# Substitutions in a nanobody against a mycobacterial AMP-binding enzyme

A loop of glycine, alanine and threonine offers a binder little side chain to grip, and much of its hydrogen-bonding capacity lies in the backbone. The site studied here, on an AMP-binding enzyme from Mycobacteriaceae, combined such a loop with valine-bearing strands and several acidic residues. The chemical problem was to fit this mixed surface while replacing the water around its polar groups. Every structure and binding outcome described here was computed rather than measured.

Target sequence: EQVKIRGYRIELGEIRSALAGLDGIEQAAVIAREDSPGDKRLVGYVTESVTGAADPADIRARLGQRLPAYMVPAAVVVLDALPLTVNGKLNVRALPAPEYIEREKYCAP

Starting nanobody (VHH): DVQLQESGGGLVQAGGSLRLSCAASGSILSFRAMGWWRQAPGKEREFVARIAKGEPPLLADSVKGRFTISIDSAENTLALQMNRLKPEDTAVYYCFAQRGIRYWGQGTQVTVSS

In silico complex, binder last:
Amino acid sequence: EQVKIRGYRIELGEIRSALAGLDGIEQAAVIAREDSPGDKRLVGYVTESVTGAADPADIRARLGQRLPAYMVPAAVVVLDALPLTVNGKLNVRALPAPEYIEREKYCAP
Amino acid sequence: DVQLQESGGGLVQAGGSLRLSCAASGSILSFRAMGWWRQAPGKEREFVARIAKGEPPLLADSVKGRFTISIDSAENTLALQMNRLKPEDTAVYYCFAQRGIRYWGQGTQVTVSS
């Protein structure tokens, strides 16, 4: 599955495979989200093989060692389980919106 | 929707002890897992310890034998008992909980002086 983000044609399966290949990751999914109009971003969703031992920032750093910067998801979300449809396919609509790192900076009034 | 609040941090001399607590909105027994990560200045975040349903407690090698993680059902808190503290344990300690997604607290500072 391919998406286009900022002029790059991105193969989501490549990112998913890289995520799934990291130690401590049981399952992985990657989608493009547009949580703000005009702002398409890659988001990874993972389950852990050892509960509590995965950290999104660490995951992104390790991905950056394997993938070009434009393929590294803007956010990684750690889920208990990937949501599936009755047919056993990823239920994209059930995936939660992430808290993006730069958008999460604390801001005084 | 889950709010976590750490407490119990502070300044302590090397060799001393501290007990961190993490209070959660709602029943603490509803989470699949709870635990702690920490971050020292200029360093990446590092796993400390966690409790998970149906599994024995897990602790990082650097704290095994010194730290104990437990659930305090009466207080509805997660606790981290930290004994024989060393200067390298100085960090902000973050509580996390897992129920569907990963939730994080705001952190509590632990400073161990020599």

Residues were numbered sequentially along each chain, not by an antibody scheme. Each mutant was built from and compared with the current lead, initially the starting nanobody.

## 1. Q98N

In the Q98N variant, the binder's predicted hold on the target was essentially unchanged. Binder Q98, in CDR3, had hydrogen-bonded to target D80 and the backbone of target V78. The shorter asparagine kept D80 but exchanged V78 for target E48, while packing against target T51 passed from binder A33 to binder A52. Either amide could apparently find polar partners here. The substitution was not retained.

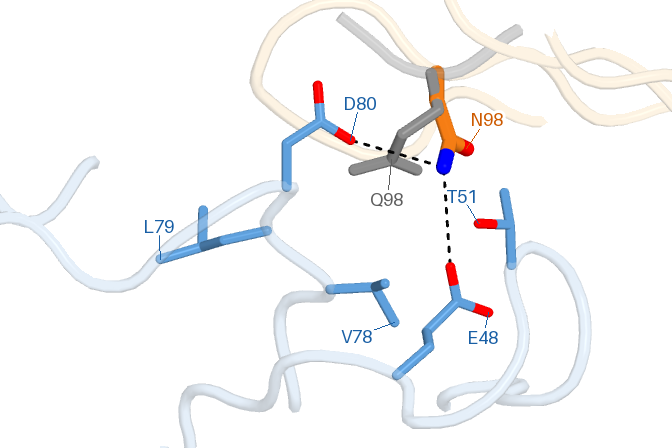
Q98N near target E48, T51, V78 and D80, with the old side chain in gray, the new one in orange and target residues in blue. The close-ups each come from a single predicted structure, whose polar contacts are dashed; the discussion ignores those that don't recur across predictions.

## 2. R50H

The R50H mutant looked like a large step backward in predicted binding. Binder R50, in CDR2, had hydrogen-bonded to the backbone of target T51, and with histidine no reliable complex could be modelled. Histidine is shorter and mostly neutral, so it may have lacked the reach or charge to serve this loop. Arginine stayed.

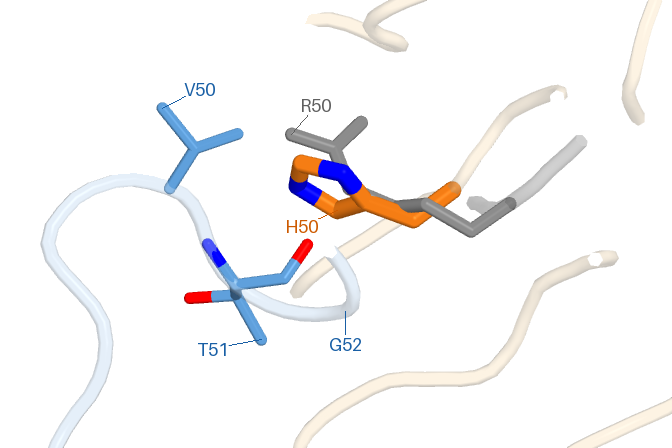
R50H beside target V50, T51 and G52.

## 3. G100V

With G100V included, the binder was predicted to fall far short of the current lead. Binder G100, in CDR3, had used its backbone to hydrogen-bond with target D80, including a backbone-to-backbone bond. The mutant gave no trustworthy binding arrangement and was dropped. Glycine permits close approaches and backbone angles that branched valine resists, which could explain the loss.

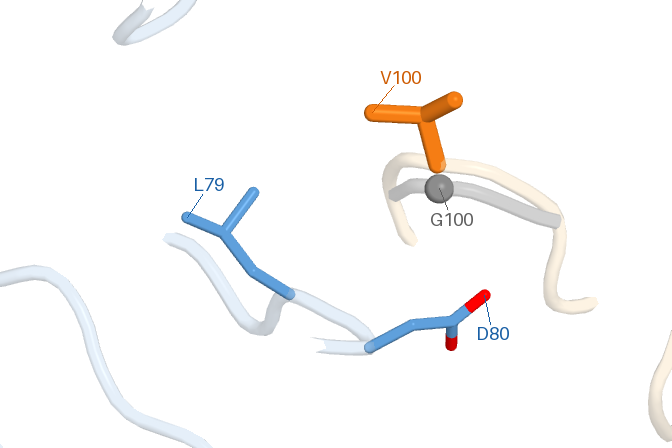
G100V beside target L79 and D80.

## 4. G100F

In the G100F variant, the computed grip on the target was much weaker. Phenylalanine at this CDR3 position packed against target L79, P83 and P96, while binder I101 gained contact with target P96 and binder R102 with target G52. The backbone-to-backbone bond with target D80 survived, but glycine's additional bond to that residue did not. Extra hydrophobic contact apparently could not make up for disturbing the local fit, and glycine was kept.

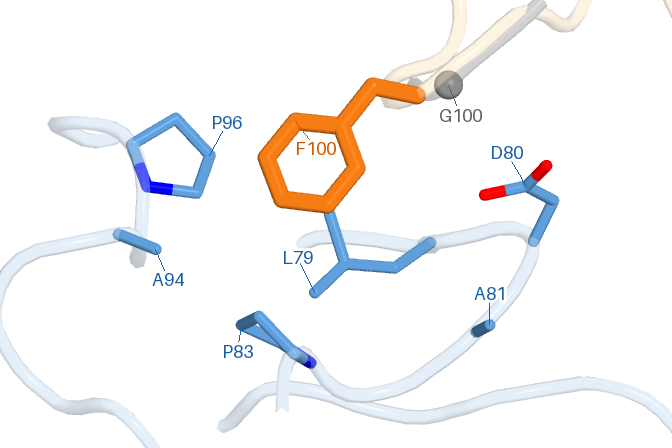
F100 of the G100F mutant among target L79, D80, P83 and P96.

## 5. F96Y

The F96Y mutant looked like a setback for predicted affinity. Binder F96, in CDR3, had rested against target G52. Tyrosine kept that contact and added a hydrogen bond to the G52 backbone, and binder R32, A52 and E55 gained contacts with target T51.

However, binder framework residue W37 lost its bond to target G52 and its packing on target A53, and binder F47 also left G52. The added hydroxyl seemed to rearrange the loop's contacts at a net cost, so it was not carried forward.

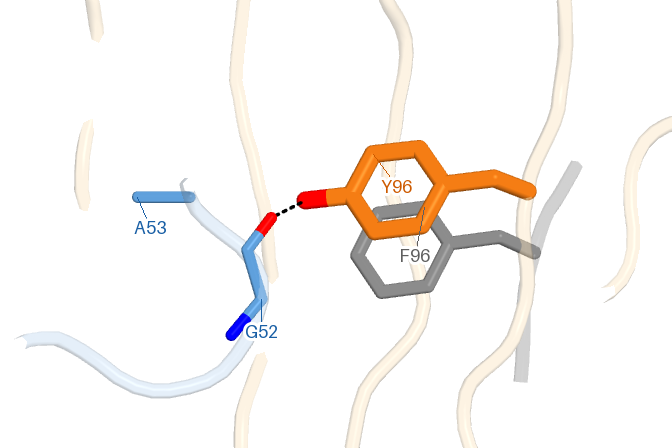
F96Y next to target G52 and A53.

## 6. R32L and I101E

Carrying R32L and I101E, the binder was expected to underperform the current lead. In CDR1, binder R32 had made a hydrogen bond to target T51 and a salt bridge with target D80, whereas leucine only packed against them. In CDR3, binder I101 had grazed target V77, V78, L79 and P96, and glutamate settled against V77 and P96.

Either the lost polar bonds or a carboxylate on a nonpolar patch could have been responsible. Neither substitution was tested alone, and neither was kept.

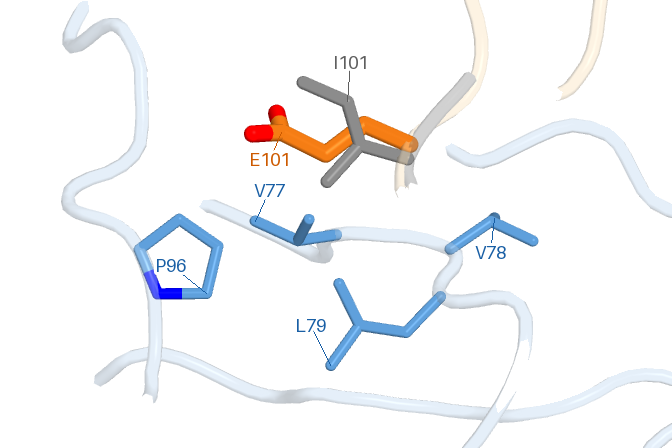
I101E near target V77, V78, L79 and P96.

## 7. R50F

In the R50F variant, the modelled hold on the target was far weaker, and no credible complex emerged. Phenylalanine supplied bulk in CDR2 but had no side-chain donor to replace arginine's bond to the backbone of target T51. Together with the histidine result, this suggested that a ring was a poor substitute for a long, charged donor. The current lead stood.

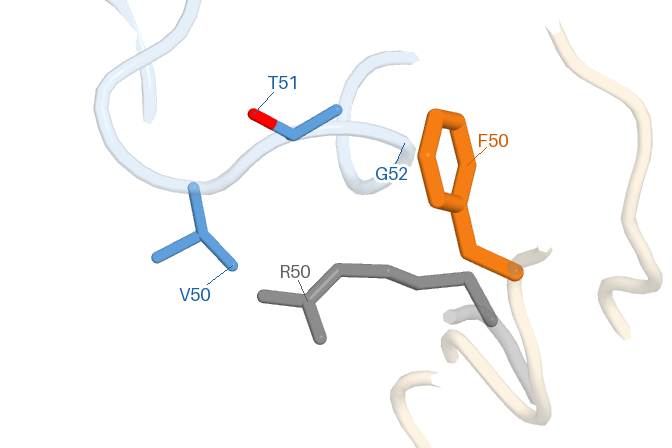
R50F beside target V50, T51 and G52.

## 8. R99G and G100N

The mutant combining R99G and G100N looked like a step down in predicted binding. CDR3 position 99 only brushed target D80, whether as arginine or glycine. Binder N100 preserved the backbone-to-backbone bond with D80 but lacked the additional one made by glycine. Binder Q98 also lost its bond to D80 and instead packed on target T51. Poorer hydrogen bonding around D80 was a plausible cause, though it could not be assigned to either substitution. Both were discarded.

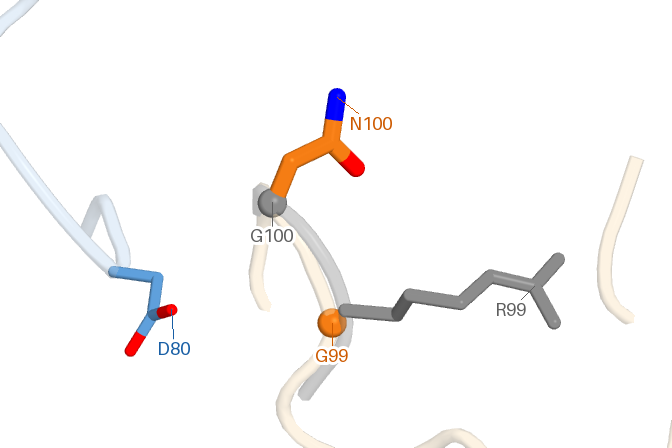
G100N and R99G near target D80.

## 9. Q98I

With Q98I in place, the binder was predicted to trail the current lead badly. Isoleucine in CDR3 could not reproduce glutamine's hydrogen bonds to target V78 and D80, and made only glancing contact with target E48, T51, G52 and D80. Binder R102 shifted its packing from target V78 to G52, and binder A33 left target T51. Since asparagine had been tolerated, hydrogen bonding probably mattered more here than exact length. Glutamine remained.

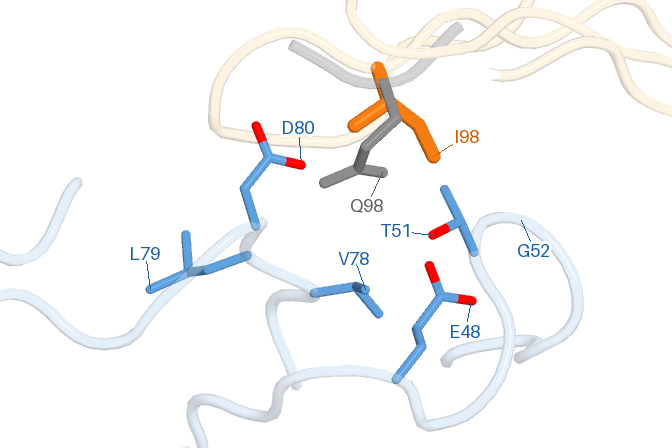
Q98I among target E48, T51, G52, V78 and D80.

## 10. E55L and F96A

In the variant with E55L and F96A, the predicted hold on the target was stronger. CDR2 position 55 lay at the fringe of target T51 both before and after. In CDR3, alanine gave up phenylalanine's packing on target G52 and made no lasting contact.

Around them, binder R50 gained packing on target G52, binder F47 moved from G52 to A53, and binder R32 packed on target T51. R32 lost its salt bridge with target D80, and binder W37 its bond to G52. Removing a ring may have let the loop settle differently, and removing a carboxylate may have suited the acidic site, but the effects were not separated. This mutant became the current lead.

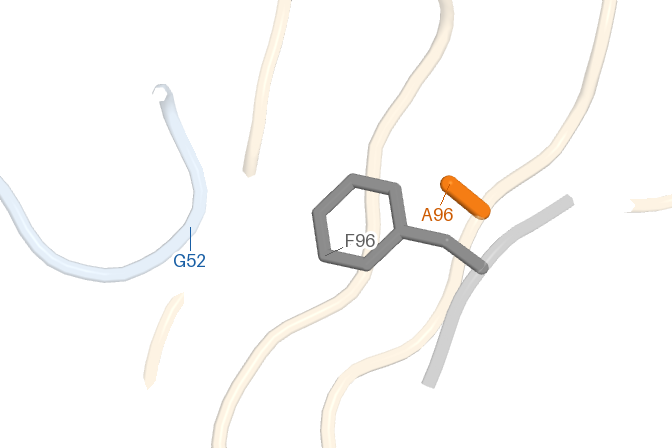
F96A near target G52.

## 11. L55V and R102K

The mutant with L55V and R102K looked like a loss in computed affinity. Valine in CDR2 gave up leucine's faint contact with target T51. Binder R102, in CDR3, had formed a salt bridge with target E48, packed on target G52 and V78, and hydrogen-bonded to the backbone of target A54.

Lysine bonded to the G52 and A54 backbones but lost the salt bridge and packing, although binder R32 regained its bridge to target D80. Arginine's broad guanidinium may have served several partners better, but L55V could also have contributed. Neither was adopted.

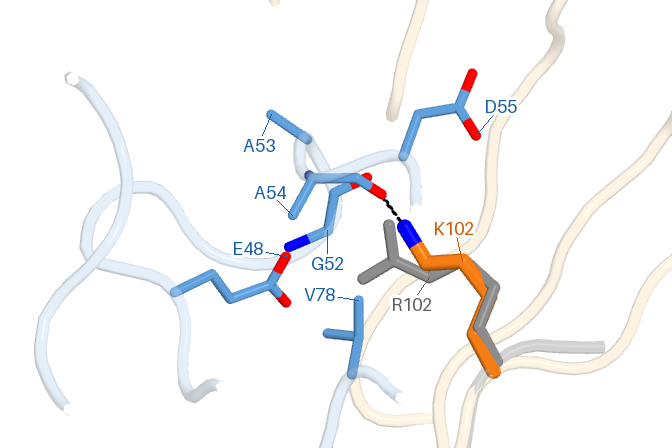
R102K near target E48, G52, A54 and V78.

## 12. L55W

With L55W present, the binder was expected to rank far below the current lead. Leucine in CDR2 had only skimmed target T51, yet tryptophan left no dependable model of the complex. So faint a contact did not explain the loss, though the large indole may have crowded the loop. Leucine was retained.

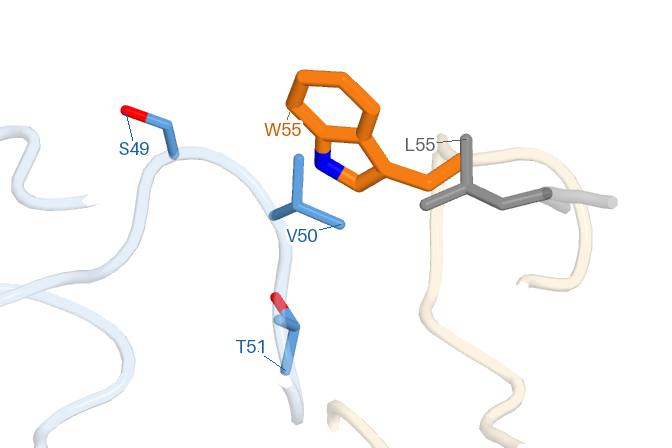
L55W near target S49, V50 and T51.

## 13. R50S and R99H

In the variant with R50S and R99H, predicted binding was much weaker, with no convincing bound structure. In CDR2, binder R50 had bonded to the target T51 backbone and packed on target G52, contacts probably beyond serine's reach. Binder R99, in CDR3, had been marginal to target D80. Earlier results made R50S the likelier cause, without excluding R99H. The pair was rejected.

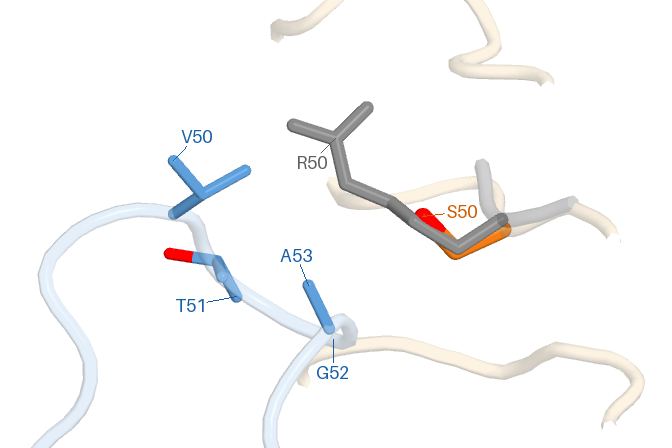
R50S beside target V50, T51, G52 and A53.

## 14. R32K and G100I

The mutant with R32K and G100I looked like a major step backward in the predictions, which found no reliable complex. Binder R32, in CDR1, had packed on target T51, and binder G100, in CDR3, had bonded to target D80 through its backbone. Isoleucine is branched like valine and may have disrupted CDR3 similarly, while lysine's effect remained unknown. Neither was carried forward.

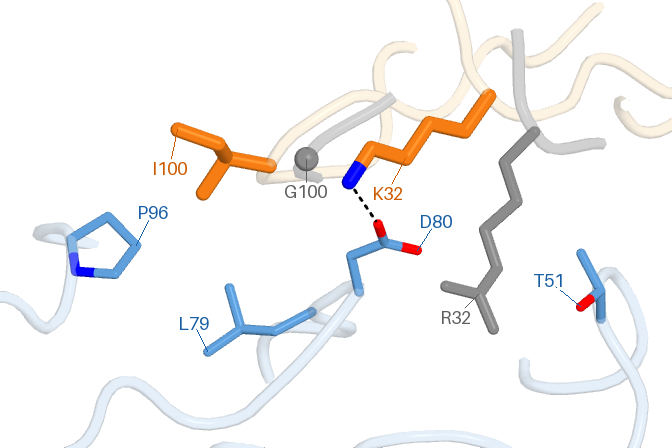
G100I and R32K near target T51, L79, D80 and P96.

## 15. R50E and R102K

With R50E and R102K together, the binder was predicted to lag far behind the current lead, and its position on the target could not be established. Glutamate in CDR2 reversed the charge and removed the donor that had bonded to the target T51 backbone. Lysine in CDR3 replaced the arginine linking target E48, G52, A54 and V78. Either substitution could have hurt, and both arginines were kept.

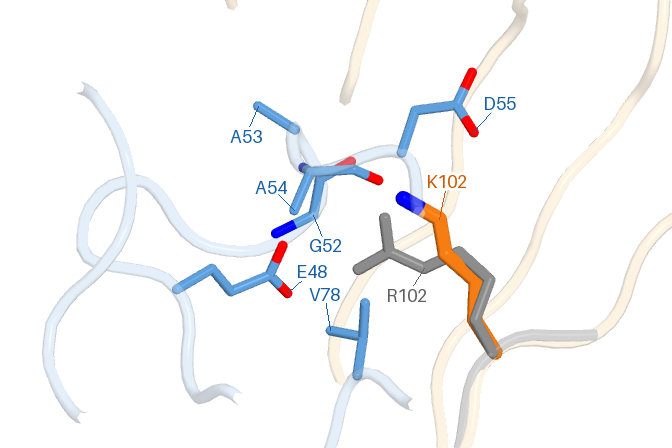
R102K near target E48, G52, A54 and V78, with the variant laid onto the earlier design's pose.

## 16. R99K

In the R99K variant, the binder's predicted hold on the target was stronger. Lysine preserved the positive charge in CDR3 and, like arginine, made only marginal contact with target D80. The one gain was packing of binder R32 against D80, so the contacts offered little explanation. The mutant became the current lead.

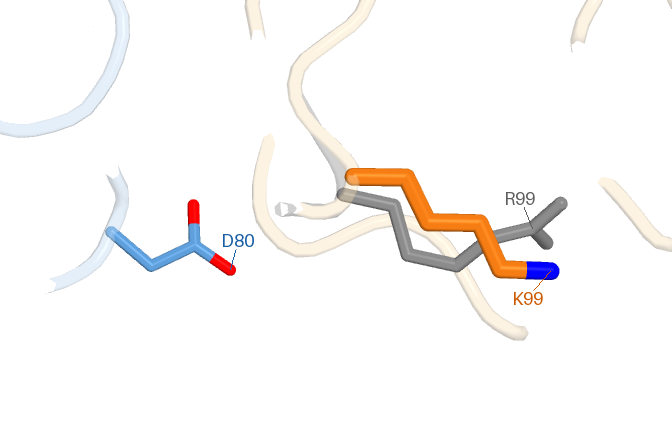
R99K near target D80.

## What the predictions favored

The best design carried E55L, F96A and R99K. It had a confidently modelled interface and was predicted to bind better than the starting nanobody.

Final sequence: DVQLQESGGGLVQAGGSLRLSCAASGSILSFRAMGWWRQAPGKEREFVARIAKGLPPLLADSVKGRFTISIDSAENTLALQMNRLKPEDTAVYYCAAQKGIRYWGQGTQVTVSS

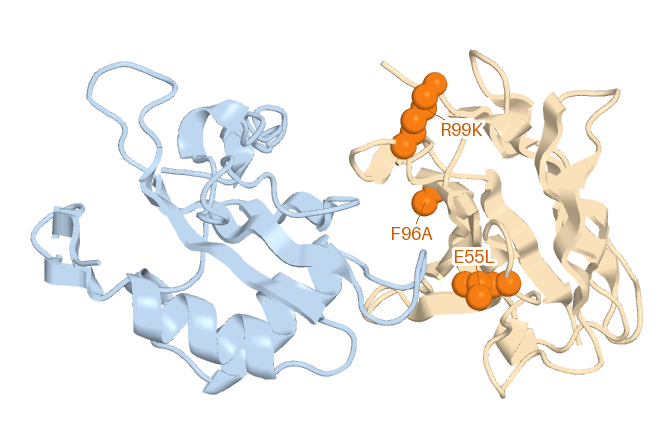
The final complex, with the target in pale blue, the binder in pale orange and side chains that differ from the start as orange spheres.

The predictions favored a binder that met the target's exposed backbone and carboxylates with well-placed donors. That meant arginine at binder position 50 for target T51 and G52, an amide at 98 and glycine at 100 for target D80, and probably arginine at 102 for target E48, A54 and V78. Binder framework residues W37, F47 and W104 supplied aromatic packing along target A53, D55 and P56, and binder R45 paired with D55, although none of these was varied.

At the binder's edges, the models preferred lysine at 99, and leucine at 55 together with alanine at 96. They disfavored every tested replacement of R50 or G100, isoleucine at 98, tyrosine at 96 and tryptophan at 55. Added bulk or a new hydrogen bond brought no predicted benefit when it came at the expense of the existing fit around target G52 and D80.